The starting design is a 94-residue helical minibinder that lays its second and third helices against a bacterial Roadblock/LAMTOR2 domain-containing protein. All structures and binding effects described here come from computer modelling, not from experiment.

Target sequence: MFRTIFNDIQARNPEIYLIGIWGKDGLELEKAVYLPPDADTDLLGAELAEVVGKLDNLEVTSADFHIEYISGKFKIMAHSLNSGYFLLFFSGPNLISGKLNYYLNLKKDDILALL

Starting design: SFYYYYYAFIQFLSRGVSAEEAEEGFQDSFNVMDSALNTQVEEIQERAEANPGNEEIREEAKEEIEELIDEFEEVLELQKEALEEYIEEKEAEQ

Predicted structure:
């Protein structure tokens, strides 16, 4: 279950407000909300799908890239997956990105197996 | 070591900065430390991936990364405590 994996990630990274999976076509597959963000997350997912899709088309990028947007109020992270999907994280500004990225690498095969 | 960032933050506070500047300095230190953690984690994972059939190397990499994360979190807690003390002192001043 995606939700079980998402809950485990959020428990280790309590700054996370939302974890989701979107298709690179902009369609939401799964979303867990832990704290409703002050943002339109449906629009955010759709806009990030366009960005991720354009980056996938660049010959110099690998299939295992991610995007990180950092502000004083929040972090947004999108991790491209080889299966035509990406992960979306929306969090407070003090999310430890290195810790999250490490645990995502540990969970990546499990996530891909559910797709 | 991430303890270098703790001592640098303490030295920064000793300059007598405002409470607002202390909070900004904390966030700046956090961002630099997090970038360094992410880089070090990536480097360790790349070395482990160069030896994909070796379980001992993979376990050593996992332990090394988790020790880095633990150190990061220890330093972060020390910085938070120092910041809280500093702000209380600033609020008590005339």
């Amino acid at each position: 279950m995606f939700r079980t994996i998402f809950n485990d990630i959020q428990a280790r990274n309590p700054e996370i407000y939302l974890i989701g999976i979107w298709g690179k076509d902009g369609l939401e597959l799964e979303k867990a909300v832990y704290l409703p963000p002050d943002a339109d997350t449906d629009l955010l997912g759709a806009e990030l799908a366009e960005v991720v899709g354009k980056l996938d088309n660049l010959e110099v990028t690998s299939a295992d890239f991610h995007i990180e947007y950092i502000s004083g109020k929040f972090k947004i992270m999108a991790h491209s997956l080889n299966s035509g999907y990406f992960l979306l994280f929306f969090s407070g500004p003090n999310l430890i990105s290195g810790k999250l990225n490490y645990y995502l690498n540990l969970k990546k095969d499990d996530i891909l197996a559910l797709l | 070591s991430f303890y270098y960032y703790y001592y640098a933050f303490i030295q920064f506070l000793s300059r007598g900065v405002s409470a607002e500047e202390a909070e900004e300095g904390f966030q700046d230190s956090f961002n630099v430390m997090d970038s360094a953690l992410n880089t070090q984690v990536e480097e360790i994972q790349e070395r482990a991936e160069a030896n994909p059939g070796n379980e001992e190397i993979r376990e050593e990499a996992k332990e090394e990364i988790e020790e880095l994360i633990d150190e990061f979190e220890e330093v972060l807690e020390l910085q938070k405590e120092a910041l809280e003390e500093y702000i209380e002192e600033k609020e008590a001043e005339q």

Binder F30 and F72 rest on a target loop, both touching I96. Binder D34 forms a salt bridge with target K75 and hydrogen-bonds to S97 and G98 at the start of a target helix. Along that helix, binder L37 and N38 cover G98, E73 pairs with K99, and V41, I65, E66 and I69 surround Y102.

Round 1. What does K62N+F72W+E73D do? In helix 3, K62 grazes target Y102, F72 rests on I96 and E73 pairs with K99.

Result: The variant scores far below the start, with no reliable binding pose. Tryptophan may crowd the loop, and the shorter aspartate may not reach the lysine.

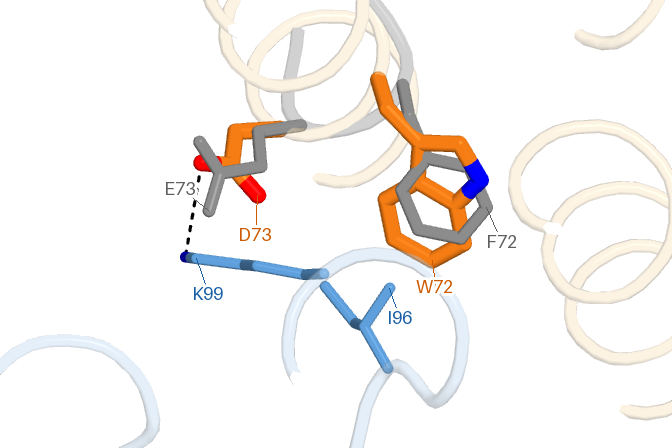
E73D and F72W near target I96 and K99, with old side chains gray, new ones orange and target residues blue. Only one of the repeated predictions is pictured each time, with dashes for its possible hydrogen bonds; the description keeps to bonds found in a majority of the models.

Round 2. How does F30G+K62V+F72Q fare? F30 in helix 2 and F72 in helix 3 share target I96, while K62 skims Y102.

Result: A large destabilization of the complex is predicted, and no dependable pose emerges. Removing both rings probably strips I96 of its nonpolar cover.

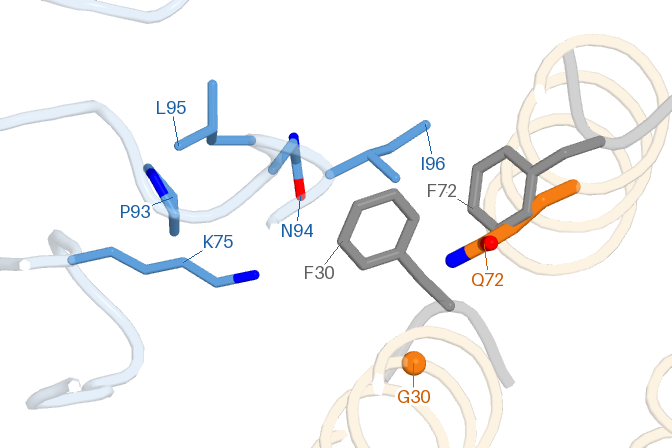
F30G and F72Q beside target K75 and the P93–I96 loop.

Round 3. What about I65W+E73H in helix 3? I65 leans on target Y102, and E73 makes the K99 salt bridge.

Result: This pair also scores far below the start and cannot be placed with confidence. Histidine lacks the negative charge, and tryptophan may be too bulky beside Y102.

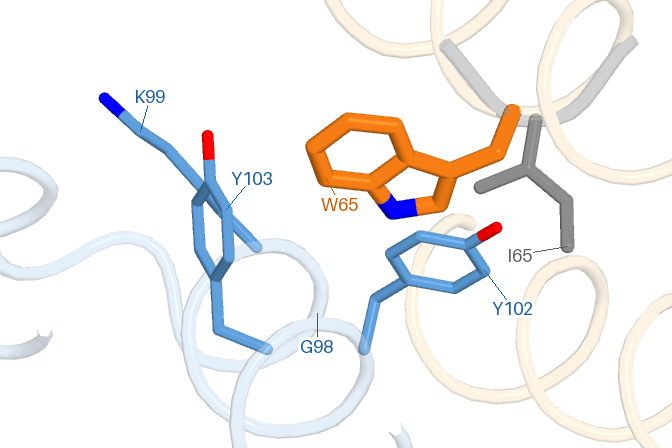
I65W with target G98, K99, Y102 and Y103.

Round 4. What follows from N38Q+I69F? N38 in helix 2 covers target G98 and hydrogen-bonds to N101. I69 in helix 3 lies against K99 and Y102.

Result: The pair is predicted to stabilize the complex and becomes the running best. Q38 keeps G98 but drops the hydrogen bond, while F69 extends to target Y103. Binder Q45 now meets Y102 and E73 meets I96, though Q27 loses a hydrogen bond to N94 and E66 leaves Y102. Broader aromatic packing may explain the gain, but neither substitution is tested alone.

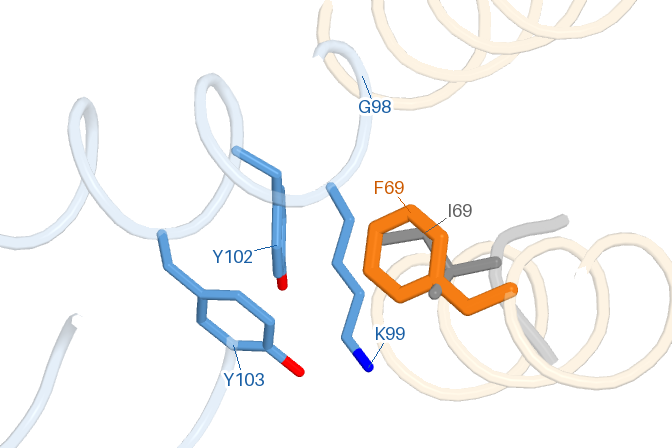
I69F with target G98, K99, Y102 and Y103.

Round 5. Does Q27M+I65V matter? Q27 in helix 2 brushes target I70 and P93, and I65 in helix 3 contacts Y102.

Result: The variant scores level with the running best and is not kept. M27 only skims target S71, and V65 still reaches Y102, so a smaller branched side chain seems sufficient there.

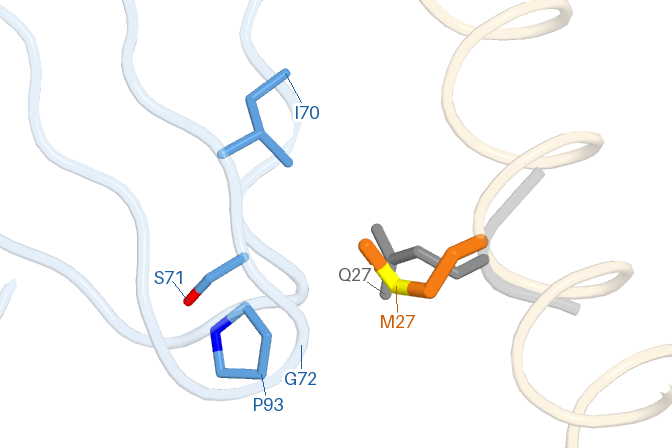
Q27M near target I70, S71, G72 and P93.

Round 6. Where does Q38S+F69I+L76Y lead? Q38 covers target G98, F69 spans K99, Y102 and Y103, and L76 in helix 3 has no lasting contact.

Result: Predicted stability is about unchanged, so the running best stays. I69 gives up Y103, but S38 hydrogen-bonds to the G98 backbone and Y76 rests on target N94, hydrogen-bonding to it too. Gains and losses may cancel.

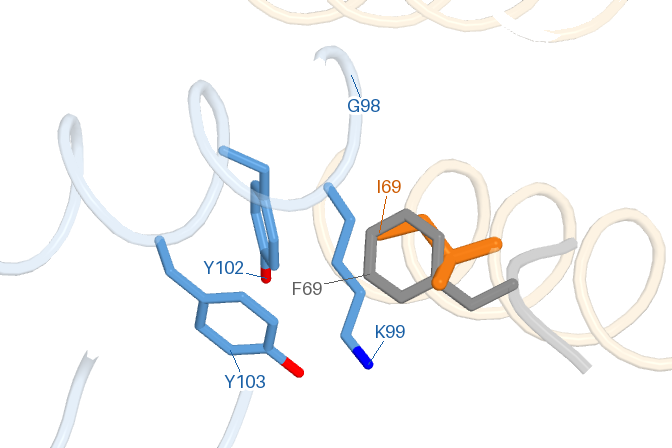
F69I with target G98, K99, Y102 and Y103.

Round 7. What happens with L37R+K62R+F69E? L37 in helix 2 covers target G98, K62 lightly touches Y102, and F69 lies across K99 and both tyrosines.

Result: These substitutions are predicted to destabilize the complex severely, leaving no trustworthy pose. Charges at 37 and 69 probably suit this closely packed surface poorly, even with target K99 near the glutamate.

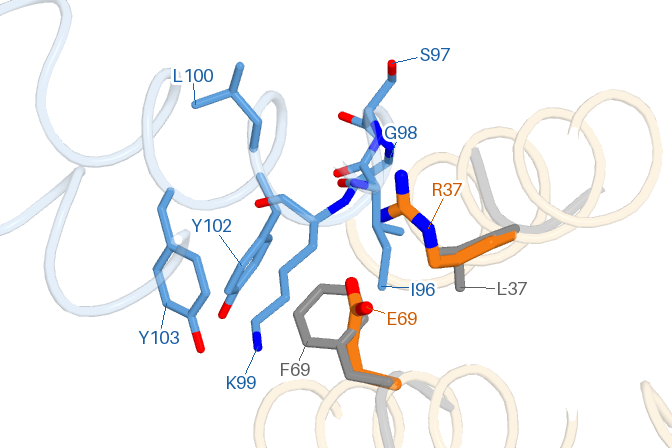
F69E and L37R, overlaid on the earlier pose, with target I96–L100, Y102 and Y103.

Round 8. How does helix 2 take F30W+D34F+L37F? F30 contacts target N94 and I96, D34 engages K75, S97 and G98, and L37 covers G98.

Result: The design scores far below the running best, and its placement is uncertain. Phenylalanine cannot make the hydrogen bonds of D34, and three larger side chains may overcrowd the site.

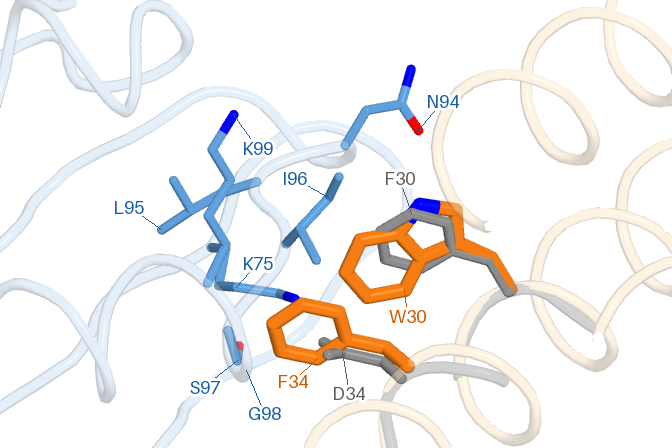
D34F and F30W, overlaid on the earlier pose, with target K75 and N94–K99.

Round 9. What is the effect of E66P+E73Q in helix 3? E66 grazes target Y103, while E73 touches I96 and pairs with K99.

Result: The pair is predicted to destabilize the complex. P66 makes no regular contact, and Q73 only brushes I96. The lost salt bridge is a likely cost, though proline may also distort the helix.

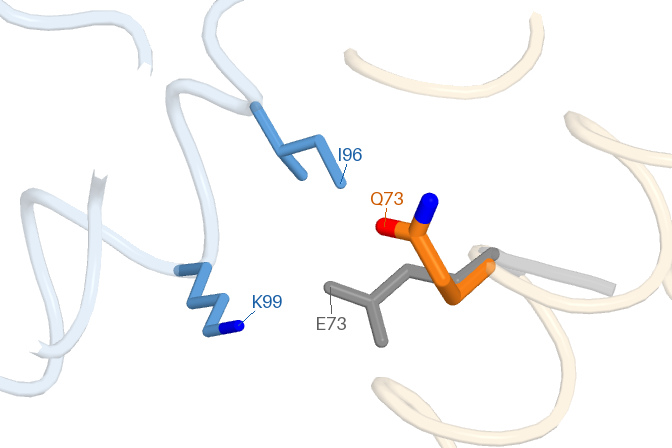
E73Q with target I96 and K99.

Round 10. And L37F+E73Q? L37 sits over target G98, and E73 contacts I96 and K99.

Result: This variant scores far below the running best, without a credible pose. Since E73Q retains a pose in round 9, suspicion falls on phenylalanine, which may not fit against the glycine.

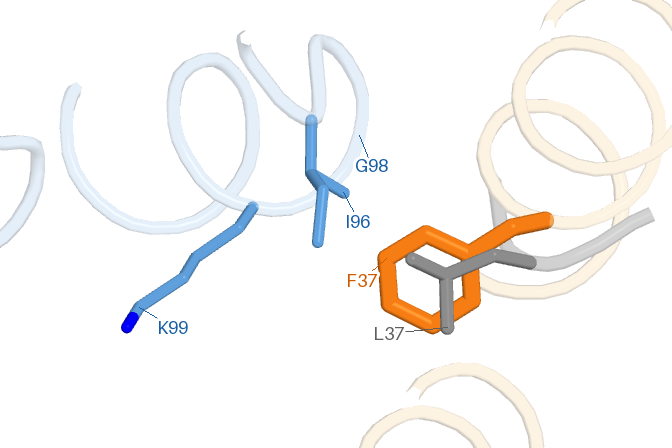
L37F with target I96, G98 and K99.

Round 11. What comes of F26H+K62E+K80L? F26 in helix 2 and K80 in helix 3 graze target N94, and K62 grazes Y102.

Result: The trio scores above the running best and replaces it. H26 has no steady contact, and E62 and L80 remain marginal. Binder V41 loosens from Y102, and D34 loses one hydrogen bond to S97. These contacts do not explain the gain.

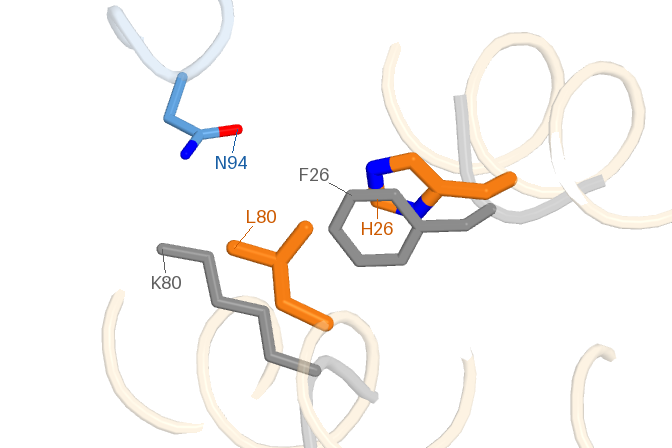
K80L and F26H near target N94.

Round 12. Does Q45M+Y86F make a difference? Q45 in helix 2 lies against target Y102, and Y86 in helix 3 has no stable contact.

Result: No real change in stability is predicted, and the pair is dropped. M45 also lies against Y102, suggesting that reach matters more than polarity here. F86 stays clear of the target.

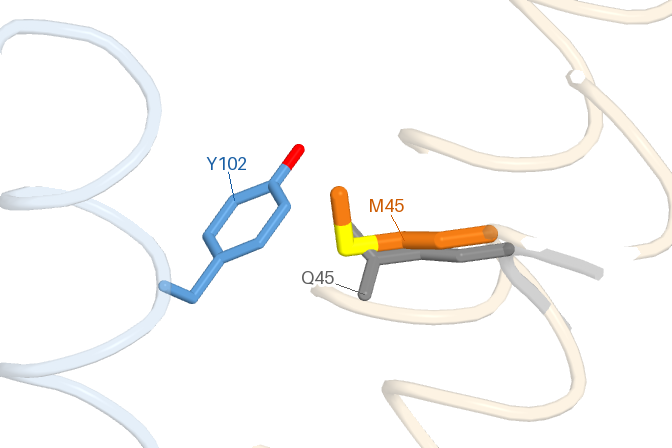
Q45M with target Y102.

Round 13. How does F69D+L76K compare? In helix 3, F69 spans target K99, Y102 and Y103, and L76 skims N94.

Result: A steep loss of stability is predicted, with no convincing pose. As with glutamate, an acid at 69 probably cannot replace nonpolar packing, though K76 may contribute.

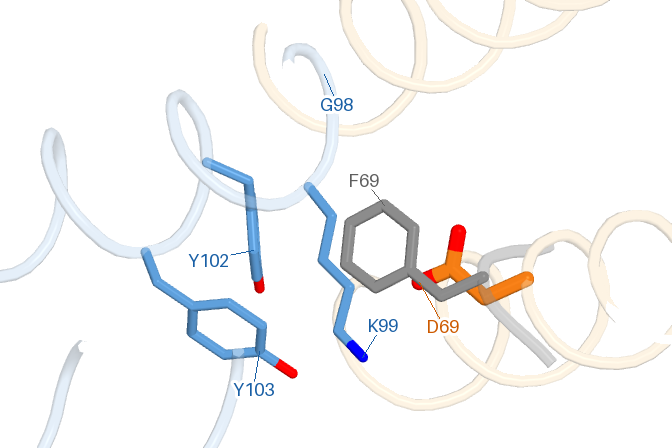
F69D, overlaid on the earlier pose, with target G98, K99, Y102 and Y103.

Round 14. What does A8K+S35A+V41S bring? A8 in helix 1 and S35 in helix 2 have no steady contacts, and V41 in helix 2 brushes target Y102.

Result: It scores below the running best. None of the new residues holds a contact, and binder Q45 leaves Y102, although L76 gains I96. Thinner packing around the tyrosine may be responsible.

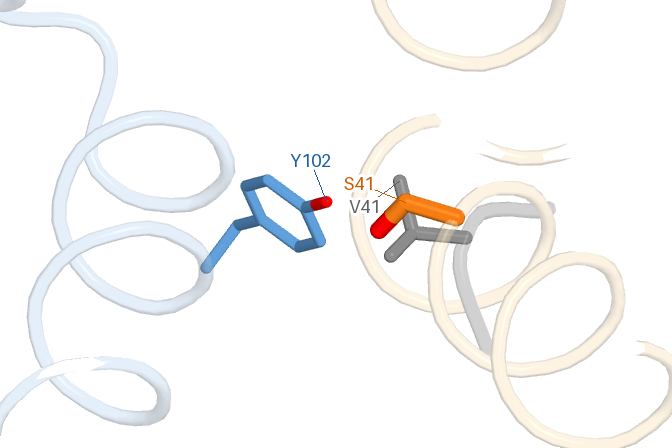
V41S near target Y102.

Round 15. What about Q27M+F69Y+L80Y? Q27 skims target I70, S71 and G72, F69 meets K99 and both tyrosines, and L80 grazes N94.

Result: The complex is predicted to be strongly destabilized, and the pose is unreliable. Q27M is tolerated in round 5, which points toward the new tyrosines. A buried hydroxyl at 69 could be costly.

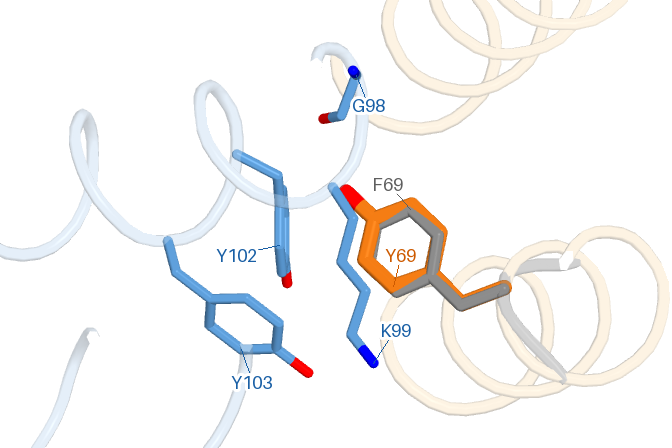
F69Y, overlaid on the earlier pose, with target G98, K99, Y102 and Y103.

Round 16. How does D34E+L80Y turn out? D34 hydrogen-bonds to the backbone of target S97 and G98, and L80 brushes N94.

Result: The variant scores far below the running best. E34 touches I96 and keeps the S97 backbone bond but loses the one to G98, while Y80 has no steady contact. Binder F30 leaves I96, and L37 and Q38 leave G98. The longer acid may push helix 2 away, although L80Y could share the blame.

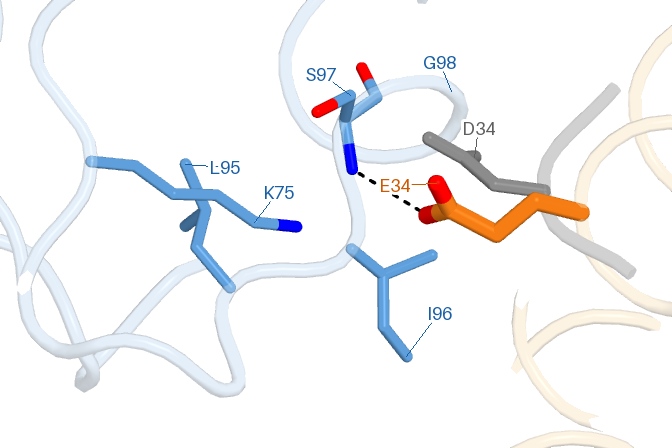
D34E with target K75 and L95–G98.

Round 17. What does N31V+F69E+F72M do? N31 in helix 2 grazes target I70. In helix 3, F69 covers K99, Y102 and Y103, and F72 rests on I96.

Result: The set is predicted to destabilize the complex greatly and yields no dependable pose. Losing both rings probably undermines packing on the target's loop and helix together.

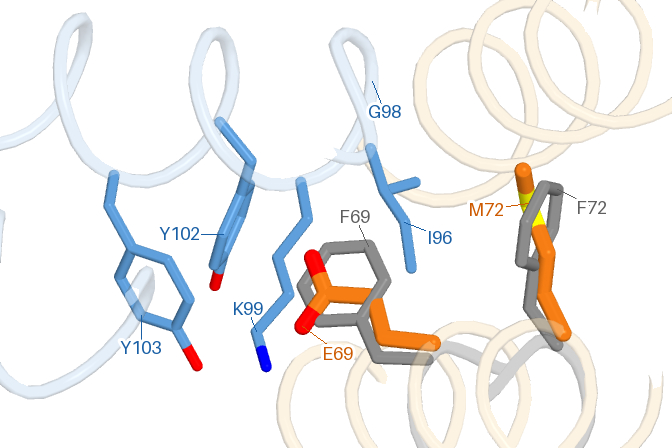
F69E and F72M, overlaid on the earlier pose, with target I96, G98, K99, Y102 and Y103.

The best design overall comes from round 11 and carries F26H+N38Q+K62E+I69F+K80L. It scores above the start, with a confidently modelled interface.

Final design: SFYYYYYAFIQFLSRGVSAEEAEEGHQDSFNVMDSALQTQVEEIQERAEANPGNEEIREEAEEEIEELFDEFEEVLELQLEALEEYIEEKEAEQ

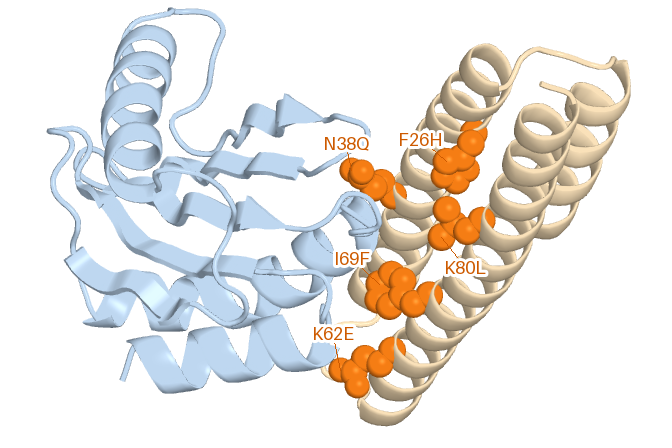
The final complex, with the target pale blue, the binder pale orange and side chains that differ from the start as orange spheres.

The predictions favor a binder that covers target I96, G98 and Y102 with well-fitted, mostly nonpolar side chains. That means phenylalanines at binder 30 and 72 for I96, leucine at 37 over G98, isoleucine or valine at 65, and phenylalanine or isoleucine at 69. Two acids complete the interface: a short aspartate at 34 for the S97 and G98 backbone, and glutamate at 73 for K99. Positions 38 and 45 appear more flexible, accepting glutamine or serine and glutamine or methionine, respectively.

Because substitutions come in groups, individual effects remain inferences. Even so, the predictions argue against extra bulk at 34, 37 or 65, acids or tyrosine at 69, replacing the phenylalanines at 30 and 72, and shortening or neutralizing E73.